Minibinder variants against an XRE-family transcriptional regulator

The starting design is a 94-residue minibinder that lays its first strand and second helix against a Micrococcales transcriptional regulator with an XRE-family HTH domain. No binder here has been made or tested; structures and outcomes alike are computed.

Target sequence, possibly one domain of the protein: MSADAETEETLGSRIRSARELRGLTLRRLASTTGLSSGFISQLENDRSNASVASLKNLATALGVSTAELIEGGIKESRGVLRRADRRSITMADGLTKFILTKAPLRNLEICTADIEPGGSTGAQHYFHGNSQEFVLCLKGRVELYLADEVHILEPGDSIEYVSSTEHGLRNLDRETAEVLWVVSPPTS

Starting binder sequence: SSKSFTVDYAGISFSVVLEQDENGIVHQYADAKGPGKELKELAIEKVLEEFKDDVDAINKVKDPKEILRLMEDLLEKIADDAANLLLRLVRLFQ

Predicted complex (target, then binder):
Amino acid sequence: MSADAETEETLGSRIRSARELRGLTLRRLASTTGLSSGFISQLENDRSNASVASLKNLATALGVSTAELIEGGIKESRGVLRRADRRSITMADGLTKFILTKAPLRNLEICTADIEPGGSTGAQHYFHGNSQEFVLCLKGRVELYLADEVHILEPGDSIEYVSSTEHGLRNLDRETAEVLWVVSPPTS
Amino acid sequence: SSKSFTVDYAGISFSVVLEQDENGIVHQYADAKGPGKELKELAIEKVLEEFKDDVDAINKVKDPKEILRLMEDLLEKIADDAANLLLRLVRLFQ
Repeated sequence: MSADAETEETLGSRIRSARELRGLTLRRLASTTGLSSGFISQLENDRSNASVASLKNLATALGVSTAELIEGGIKESRGVLRRADRRSITMADGLTKFILTKAPLRNLEICTADIEPGGSTGAQHYFHGNSQEFVLCLKGRVELYLADEVHILEPGDSIEYVSSTEHGLRNLDRETAEVLWVVSPPTS
Repeated sequence: SSKSFTVDYAGISFSVVLEQDENGIVHQYADAKGPGKELKELAIEKVLEEFKDDVDAINKVKDPKEILRLMEDLLEKIADDAANLLLRLVRLFQ
């Protein structure tokens, strides 16, 4: 019956929704962000403004992008992204990244990467201090180094790590490899 | 040393190269191919202007290994921004 009242979101309501989804109290969120519980309460009730630094701290602690807090995230399906409509980024090192998620991002940044024989990520390009990363091999075989460890991924193999851990991916086989790459929360 | 990327969207290919000259000075170059002359010129101008200070900062660093690392980091930042910029410009010129 009151659907109209639920269609209006504010910065404060998005902060509260994200906190409650994660089961965090005001005190716990305050502890994690270095903000006071009173200030967070004021933000949630739209009675105060937040600096950019405070918004970034809140977004990180809440597992969402800063853009989602400021603008709101995806509320409905954005439809099918057709293969031909993907944006692609081809690096000189024989890697092509296909961006699958549309801005503004909410909780996930997803791409696939095609890696030619001998291709690699080079130095790391997925950079975020608190993001969890997930890689799934879809085709071929890839070598992932992770800090001092080396992991071979074959089709169906997956691995999780934090984005701040030094990592690199390369294809030492003779066939093009394909991986799915997920980052949460998105970098912004 | 030379590092580059190409972003492809809507029939447009946008490329950036970060390259050291014989004196070790890092330069950025951009090019675009495809339809939309004004769109391509604006994309080149905006990317080169946006990252000029970042390139200047790299050229103040003395350690050759650090310079290469910074070039790779900057190239990735430019590629992500260019992919977003190209999307916005195509929408604007539609």

Binder residues Ser4, Thr6 and Asp8 pair backbone to backbone with target Ala92, Thr90 and Ser88. Binder Phe5, Val7, Ala79 and Ala83 gather around target Ile89, and binder Tyr9, Asn84 and Leu87 meet target Arg87. Binder Asp80 forms a salt bridge with target Lys97. Each round mutates the reference, meaning the best design so far, and is judged against it.

Round 1 makes Leu87Gln in the binder's second helix, where the leucine rests against target Arg87. Its predicted effect is to improve binding, and the variant becomes the reference. The glutamine keeps that contact, and binder Asn84 now reaches target Ala103. A polar amide probably suits the surroundings of a charged loop residue better than leucine does.

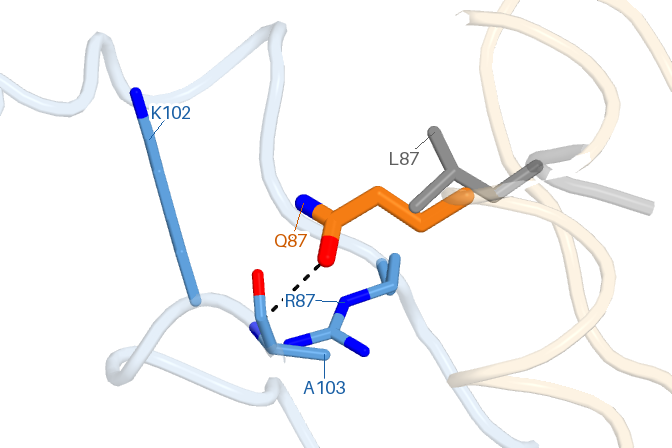
Leu87Gln near target Arg87, Lys102 and Ala103, with the old side chain in gray, the new one in orange and target residues in blue. In every panel, a dashed line is a polar contact in that particular model; some don't hold up in repeat predictions, and the text doesn't count them.

Round 2 makes Glu72Trp, earlier in the same helix, where the glutamate just grazes target Ala123. On the prediction, we'd call it a heavy loser for binding, and the reference stands. The model cannot place this variant on the target with confidence. The large indole may not fit beside the target loop.

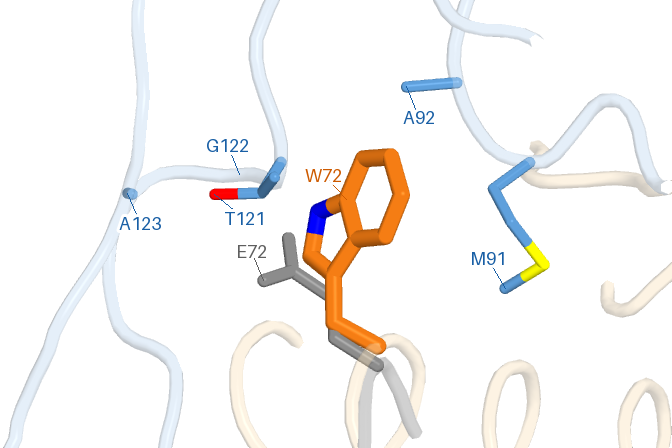
Glu72Trp with target Met91, Ala92 and Thr121 to Ala123.

Round 3 makes Asp73Asn at the next helix position, which lightly brushes target Tyr126. Applied to the reference, the mutation is predicted to be about neutral for binding, and it is not kept. The asparagine only skims target Gln124 and Tyr126, so removing the charge seems to offer little by itself.

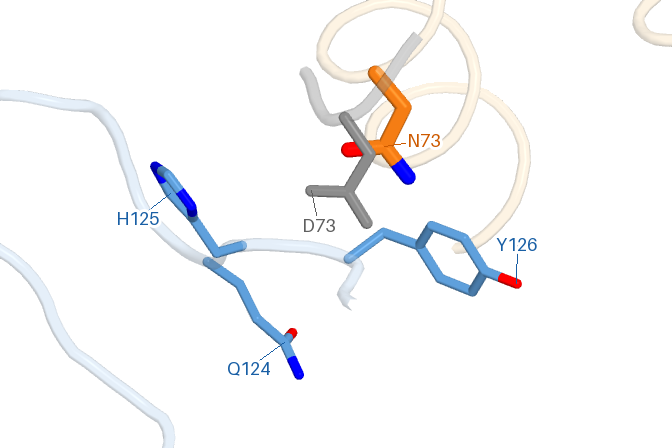
Asp73Asn beside target Gln124, His125 and Tyr126.

Round 4 makes Asp8Leu in the binder strand, at a residue whose backbone pairs with target Ser88. Should it be adopted, the target is expected to be held more weakly, so the aspartate stays. The backbone hydrogen bond survives, and the contacts do not explain the loss.

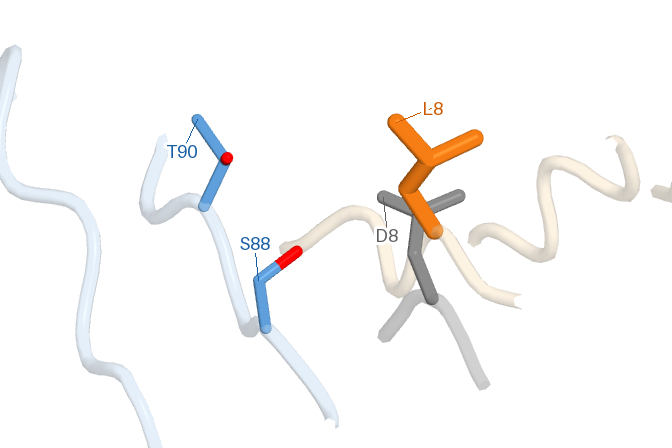
Asp8Leu across from target Ser88 and Thr90.

Round 5 concerns Asn84Trp, at a helix residue that hydrogen-bonds to target Arg87 and touches target Ala103. It badly hurts predicted binding and is dropped. No reliable bound arrangement emerges, so there are no new contacts to read. One plausible cause is too much bulk between the two target loops.

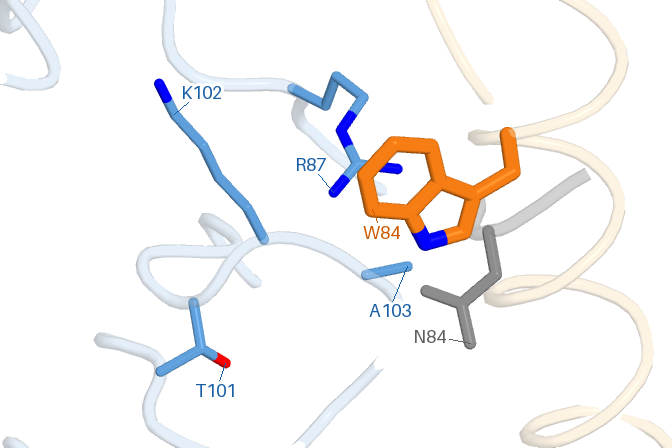
Asn84Trp with target Arg87 and Thr101 to Ala103.

Round 6 makes Val7Trp in the strand, where the valine sits against target Ile89. Its computed effect is to reduce binding sharply, and the reference is unchanged. The binder's position on the target is again uncertain. Several binder side chains already crowd this isoleucine, and tryptophan likely cannot join them without disturbing the strand pairing.

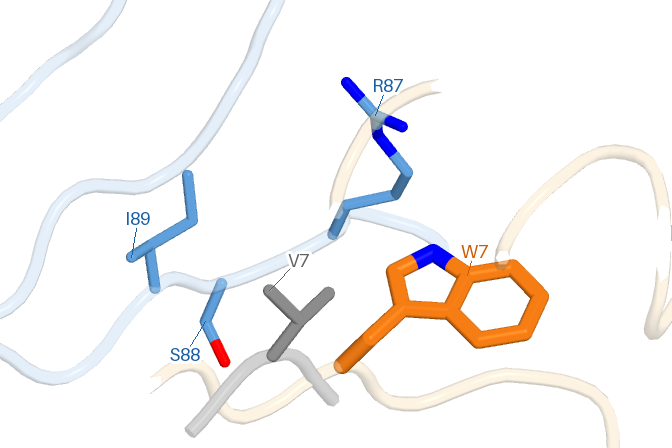
Val7Trp beside target Arg87, Ser88 and Ile89.

Round 7 makes Arg91Glu near the end of the helix, where the arginine has no lasting contact with the target. We'd call it a big winner for predicted binding, and it is carried forward. The glutamate makes no persistent contact either, but binder Gln87 gains a hydrogen bond to target Arg87. That alone hardly explains so large a change. Longer-range electrostatics may contribute, since this end of the helix faces target Arg87 and Lys102, whose positive charges should favor an acidic neighbor.

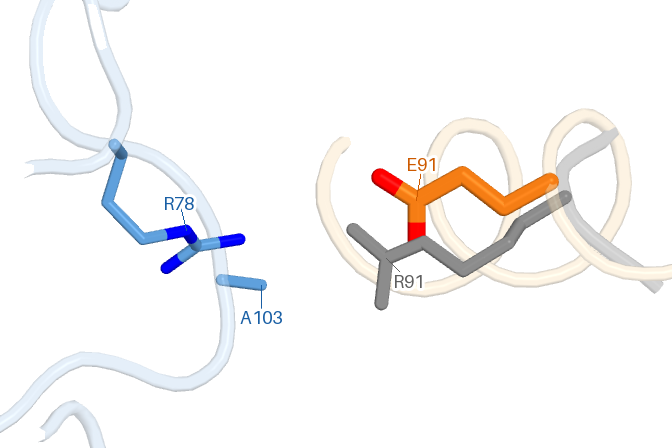
Arg91Glu with target Arg78 and Ala103.

Round 8 combines Asp73Gln and Glu76His in the helix. In the current reference the aspartate lies against target His125, while the glutamate makes only glancing contact with target Met91, Thr121 and Tyr126. Applied together, the mutations favor binding in the model, and both are kept.

Binder His76 settles against all three residues the glutamate skimmed and hydrogen-bonds to the backbone of target Thr121, whereas binder Gln73 just brushes target Tyr126 and Phe127. Binder Leu68 now touches target Gln124, and binder Glu72 meets target Gly122 while coming close to the like-charged target Asp93. The histidine ring may fill its site better than glutamate, but neither mutation is tried alone, so the credit belongs to the pair.

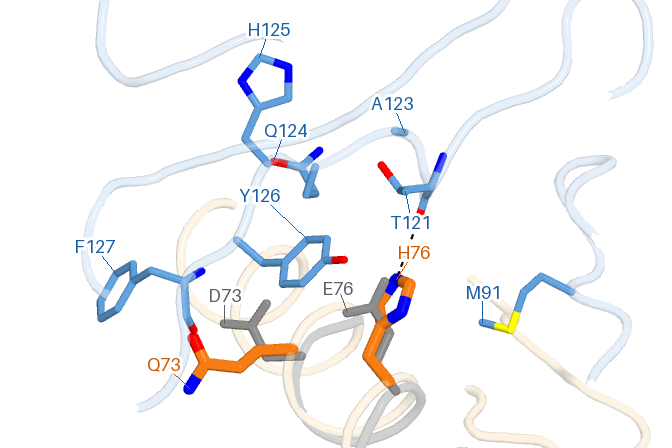
Glu76His and Asp73Gln with target Met91, Thr121 and Ala123 to Phe127.

Round 9 makes Phe5Leu in the strand, where the ring spans target Ile89 and Met91. With this mutation the target is predicted to be held more weakly, so phenylalanine remains. The leucine keeps target Met91 but loses Ile89, which suggests that it is too small to cover the whole hydrophobic patch.

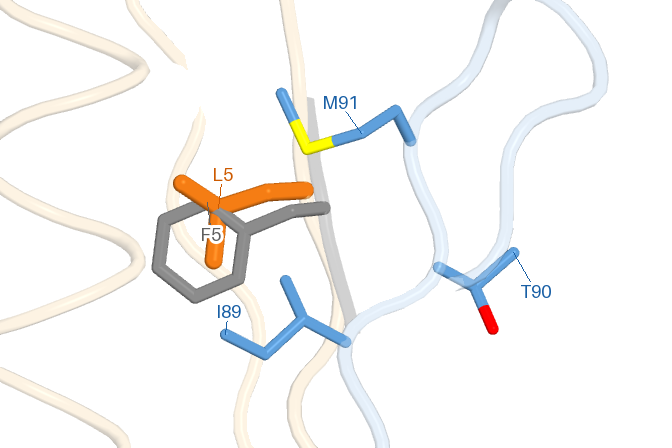
Phe5Leu next to target Ile89, Thr90 and Met91.

Round 10 pairs Asp8Gln in the strand with Asp80His in the helix. Binder Asp8 bonds through its backbone to target Ser88, and binder Asp80 bridges to target Lys97 while sitting near the acidic target Glu109. The pair leaves modelled binding essentially unchanged and is not adopted. The glutamine preserves the backbone bond, and the histidine touches target Ile89 and Glu109 and hydrogen-bonds to target Lys97 and Glu109. These contacts may make up for the lost salt bridge, or the two mutations may offset each other.

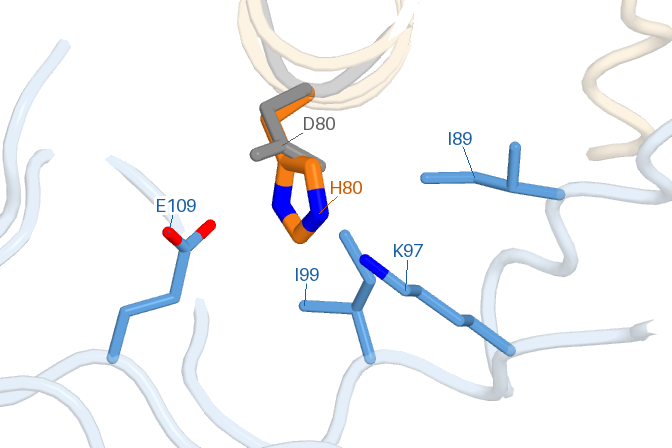
Asp80His among target Ile89, Lys97, Ile99 and Glu109.

Round 11 makes Leu68Met, at a helix residue that leans on target Gln124. What this does to predicted binding is essentially nothing, and the leucine is retained. Methionine makes the same contact, so either nonpolar side chain appears to serve.

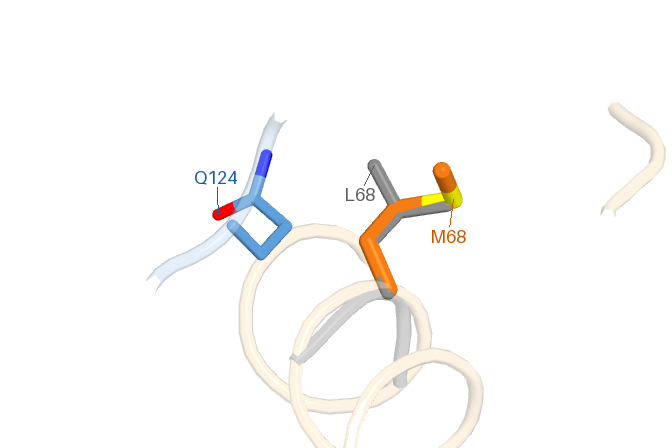
Leu68Met beside target Gln124.

Round 12 makes Asn84Val, replacing the helix amide that bonds to target Arg87 and touches target Ala103. We'd call it neutral for computed binding, and the reference stays as it is. Valine keeps the alanine contact and gives up the hydrogen bond. That bond therefore looks dispensable, which supports size as the trouble with tryptophan at this position.

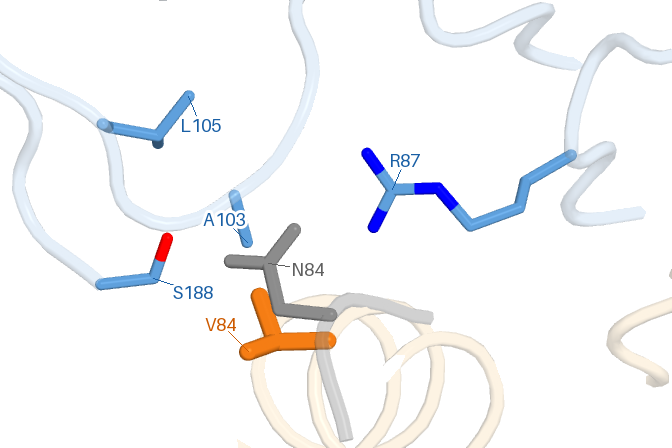
Asn84Val with target Arg87, Ala103, Leu105 and Ser188.

Round 13 makes Glu72Asn in the helix, where the glutamate now lies against target Gly122 and Gln124 and close to target Asp93. With it adopted, the target is expected to be held more tightly, and the variant becomes the reference. The asparagine hydrogen-bonds to the backbone of target Thr121 and Gln124. Binder Lys3 gains a hydrogen bond to target Gln124, binder Arg69 comes against that same residue, and binder Gln73 settles onto target Tyr126. The short, neutral amide probably relieves charge repulsion while matching the loop's exposed backbone.

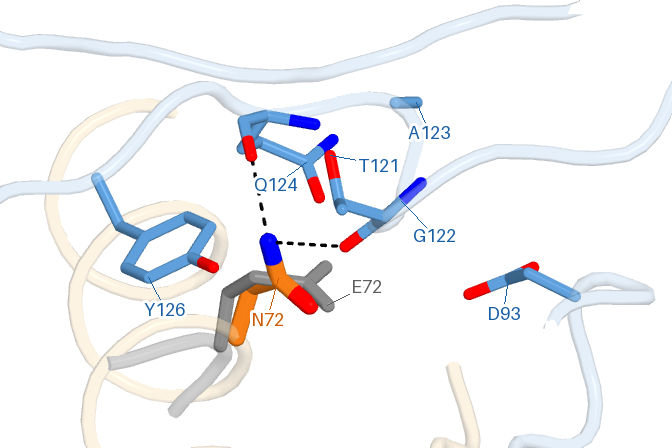
Glu72Asn with target Asp93, Thr121 to Gln124, and Tyr126.

Round 14 makes Lys3Arg early in the strand, where the lysine hydrogen-bonds to target Gln124. Applied to the reference, it is about neutral for predicted binding and is set aside. The arginine only grazes the glutamine, suggesting that the lysine's bond contributes little.

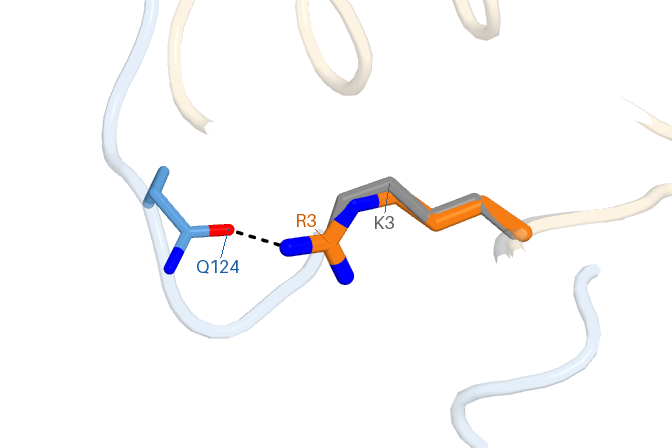
Lys3Arg near target Gln124.

Round 15 brings together Asp8Ser and Asn72Ser. The strand aspartate pairs with target Ser88, and the helix asparagine bonds to the backbone of target Thr121 and Gln124. The combination hurts predicted binding and is dropped. Binder Ser8 maintains the strand pairing, but binder Ser72 keeps only the bond to target Gln124. Binder Arg69 and His76 lose contact with target Gln124 and Met91 respectively, and binder Gln73 loses a hydrogen bond to the backbone of target Phe127. Serine may be too short to bridge the loop, though the strand mutation could share the blame, given the result for Asp8Leu.

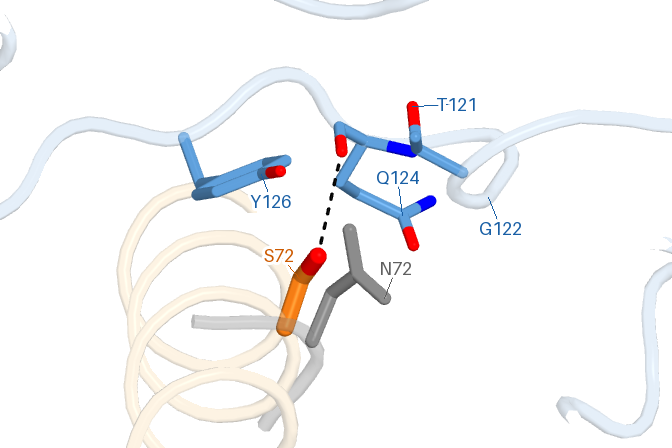
Asn72Ser with target Thr121, Gly122, Gln124 and Tyr126.

Round 16 makes Ala83Tyr, at a helix residue that touches target Ile89 and bonds through its backbone to target Arg87. Its predicted effect is to reduce binding greatly, so alanine stays. The tyrosine contacts target Arg87, Ile89 and Ile99, and binder Gln73 comes against target Phe127. However, binder Ala79 leaves target Ile89, and binder Asn84 and Gln87 lose their hydrogen bonds to target Arg87. The ring seems to act as a wedge, making its own contacts at its neighbors' expense.

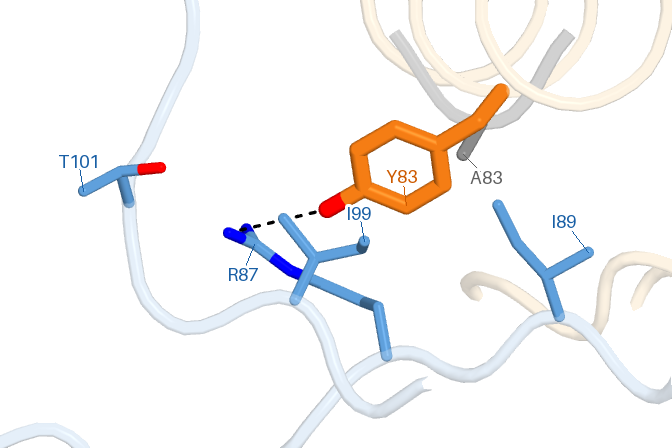
Ala83Tyr among target Arg87, Ile89, Ile99 and Thr101.

Round 17 makes Asn72Tyr, replacing the helix amide bonded to the backbone of target Thr121 and Gln124. We'd call it a loser for modelled binding, and it is not kept. The tyrosine lies along target Gly122, Ala123 and Gln124 and bonds to the alanine's backbone. Meanwhile binder Lys3 loses its bond to target Gln124, and binder Gln73 loses its hold on target Tyr126 and Phe127. As with tryptophan here, a large ring probably keeps the loop from seating against the rest of the binder.

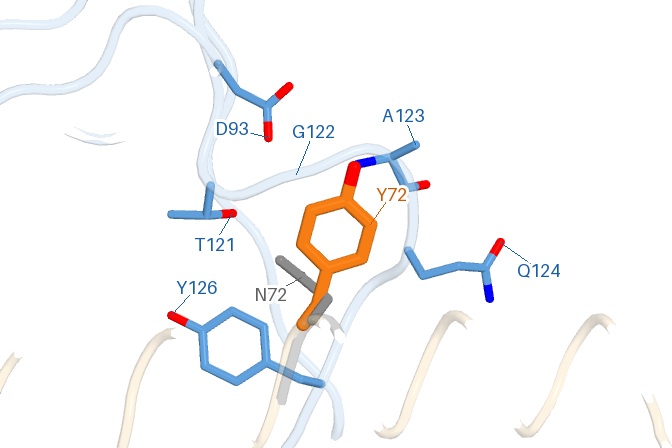
Asn72Tyr with target Asp93, Thr121 to Gln124, and Tyr126.

The best design overall carries Glu72Asn, Asp73Gln, Glu76His, Leu87Gln and Arg91Glu. It is predicted to bind far better than the start, and its interface is modelled with confidence. The original strand pairing remains, binder Gln87 also reaches target Lys102 and bonds to the backbone of target Ala103, and binder Arg69 forms a salt bridge with target Glu166.

Final binder sequence: SSKSFTVDYAGISFSVVLEQDENGIVHQYADAKGPGKELKELAIEKVLEEFKDDVDAINKVKDPKEILRLMNQLLHKIADDAANLLQRLVELFQ

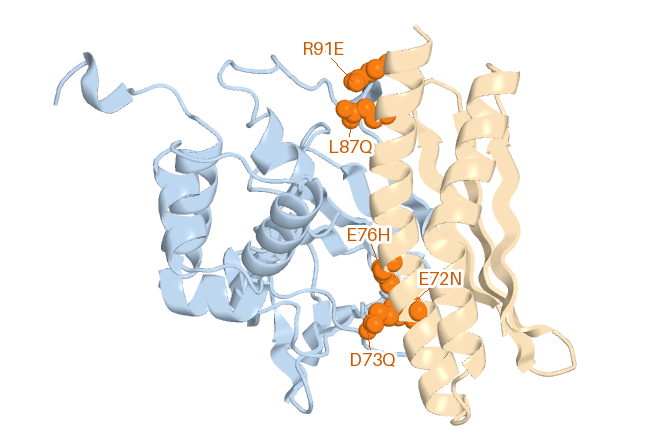
The whole final complex, with the target in pale blue, the binder in pale orange and the side chains that differ from the start as orange spheres.

The predictions favor a binder that pairs a strand with target Ser88 to Ala92 and fits closely around target Ile89 and Met91. On the binder, that means phenylalanine at position 5, a compact valine at 7 and alanines at 79 and 83. Facing the target loop from Thr121 to Phe127, they favor polar side chains that can bond to its backbone: asparagine at binder position 72, with glutamine at 73 and histidine at 76 as a pair. Toward target Arg87 and Lys102, they favor glutamine over leucine at binder position 87 and glutamate over arginine at 91.

Binder positions 3, 68 and 84 tolerate the similarly sized replacements tried. The predictions argue against leucine at 5 or 8, and above all against large aromatic side chains at 7, 72, 83 and 84, where added bulk appears to disturb the fit of the surrounding interface.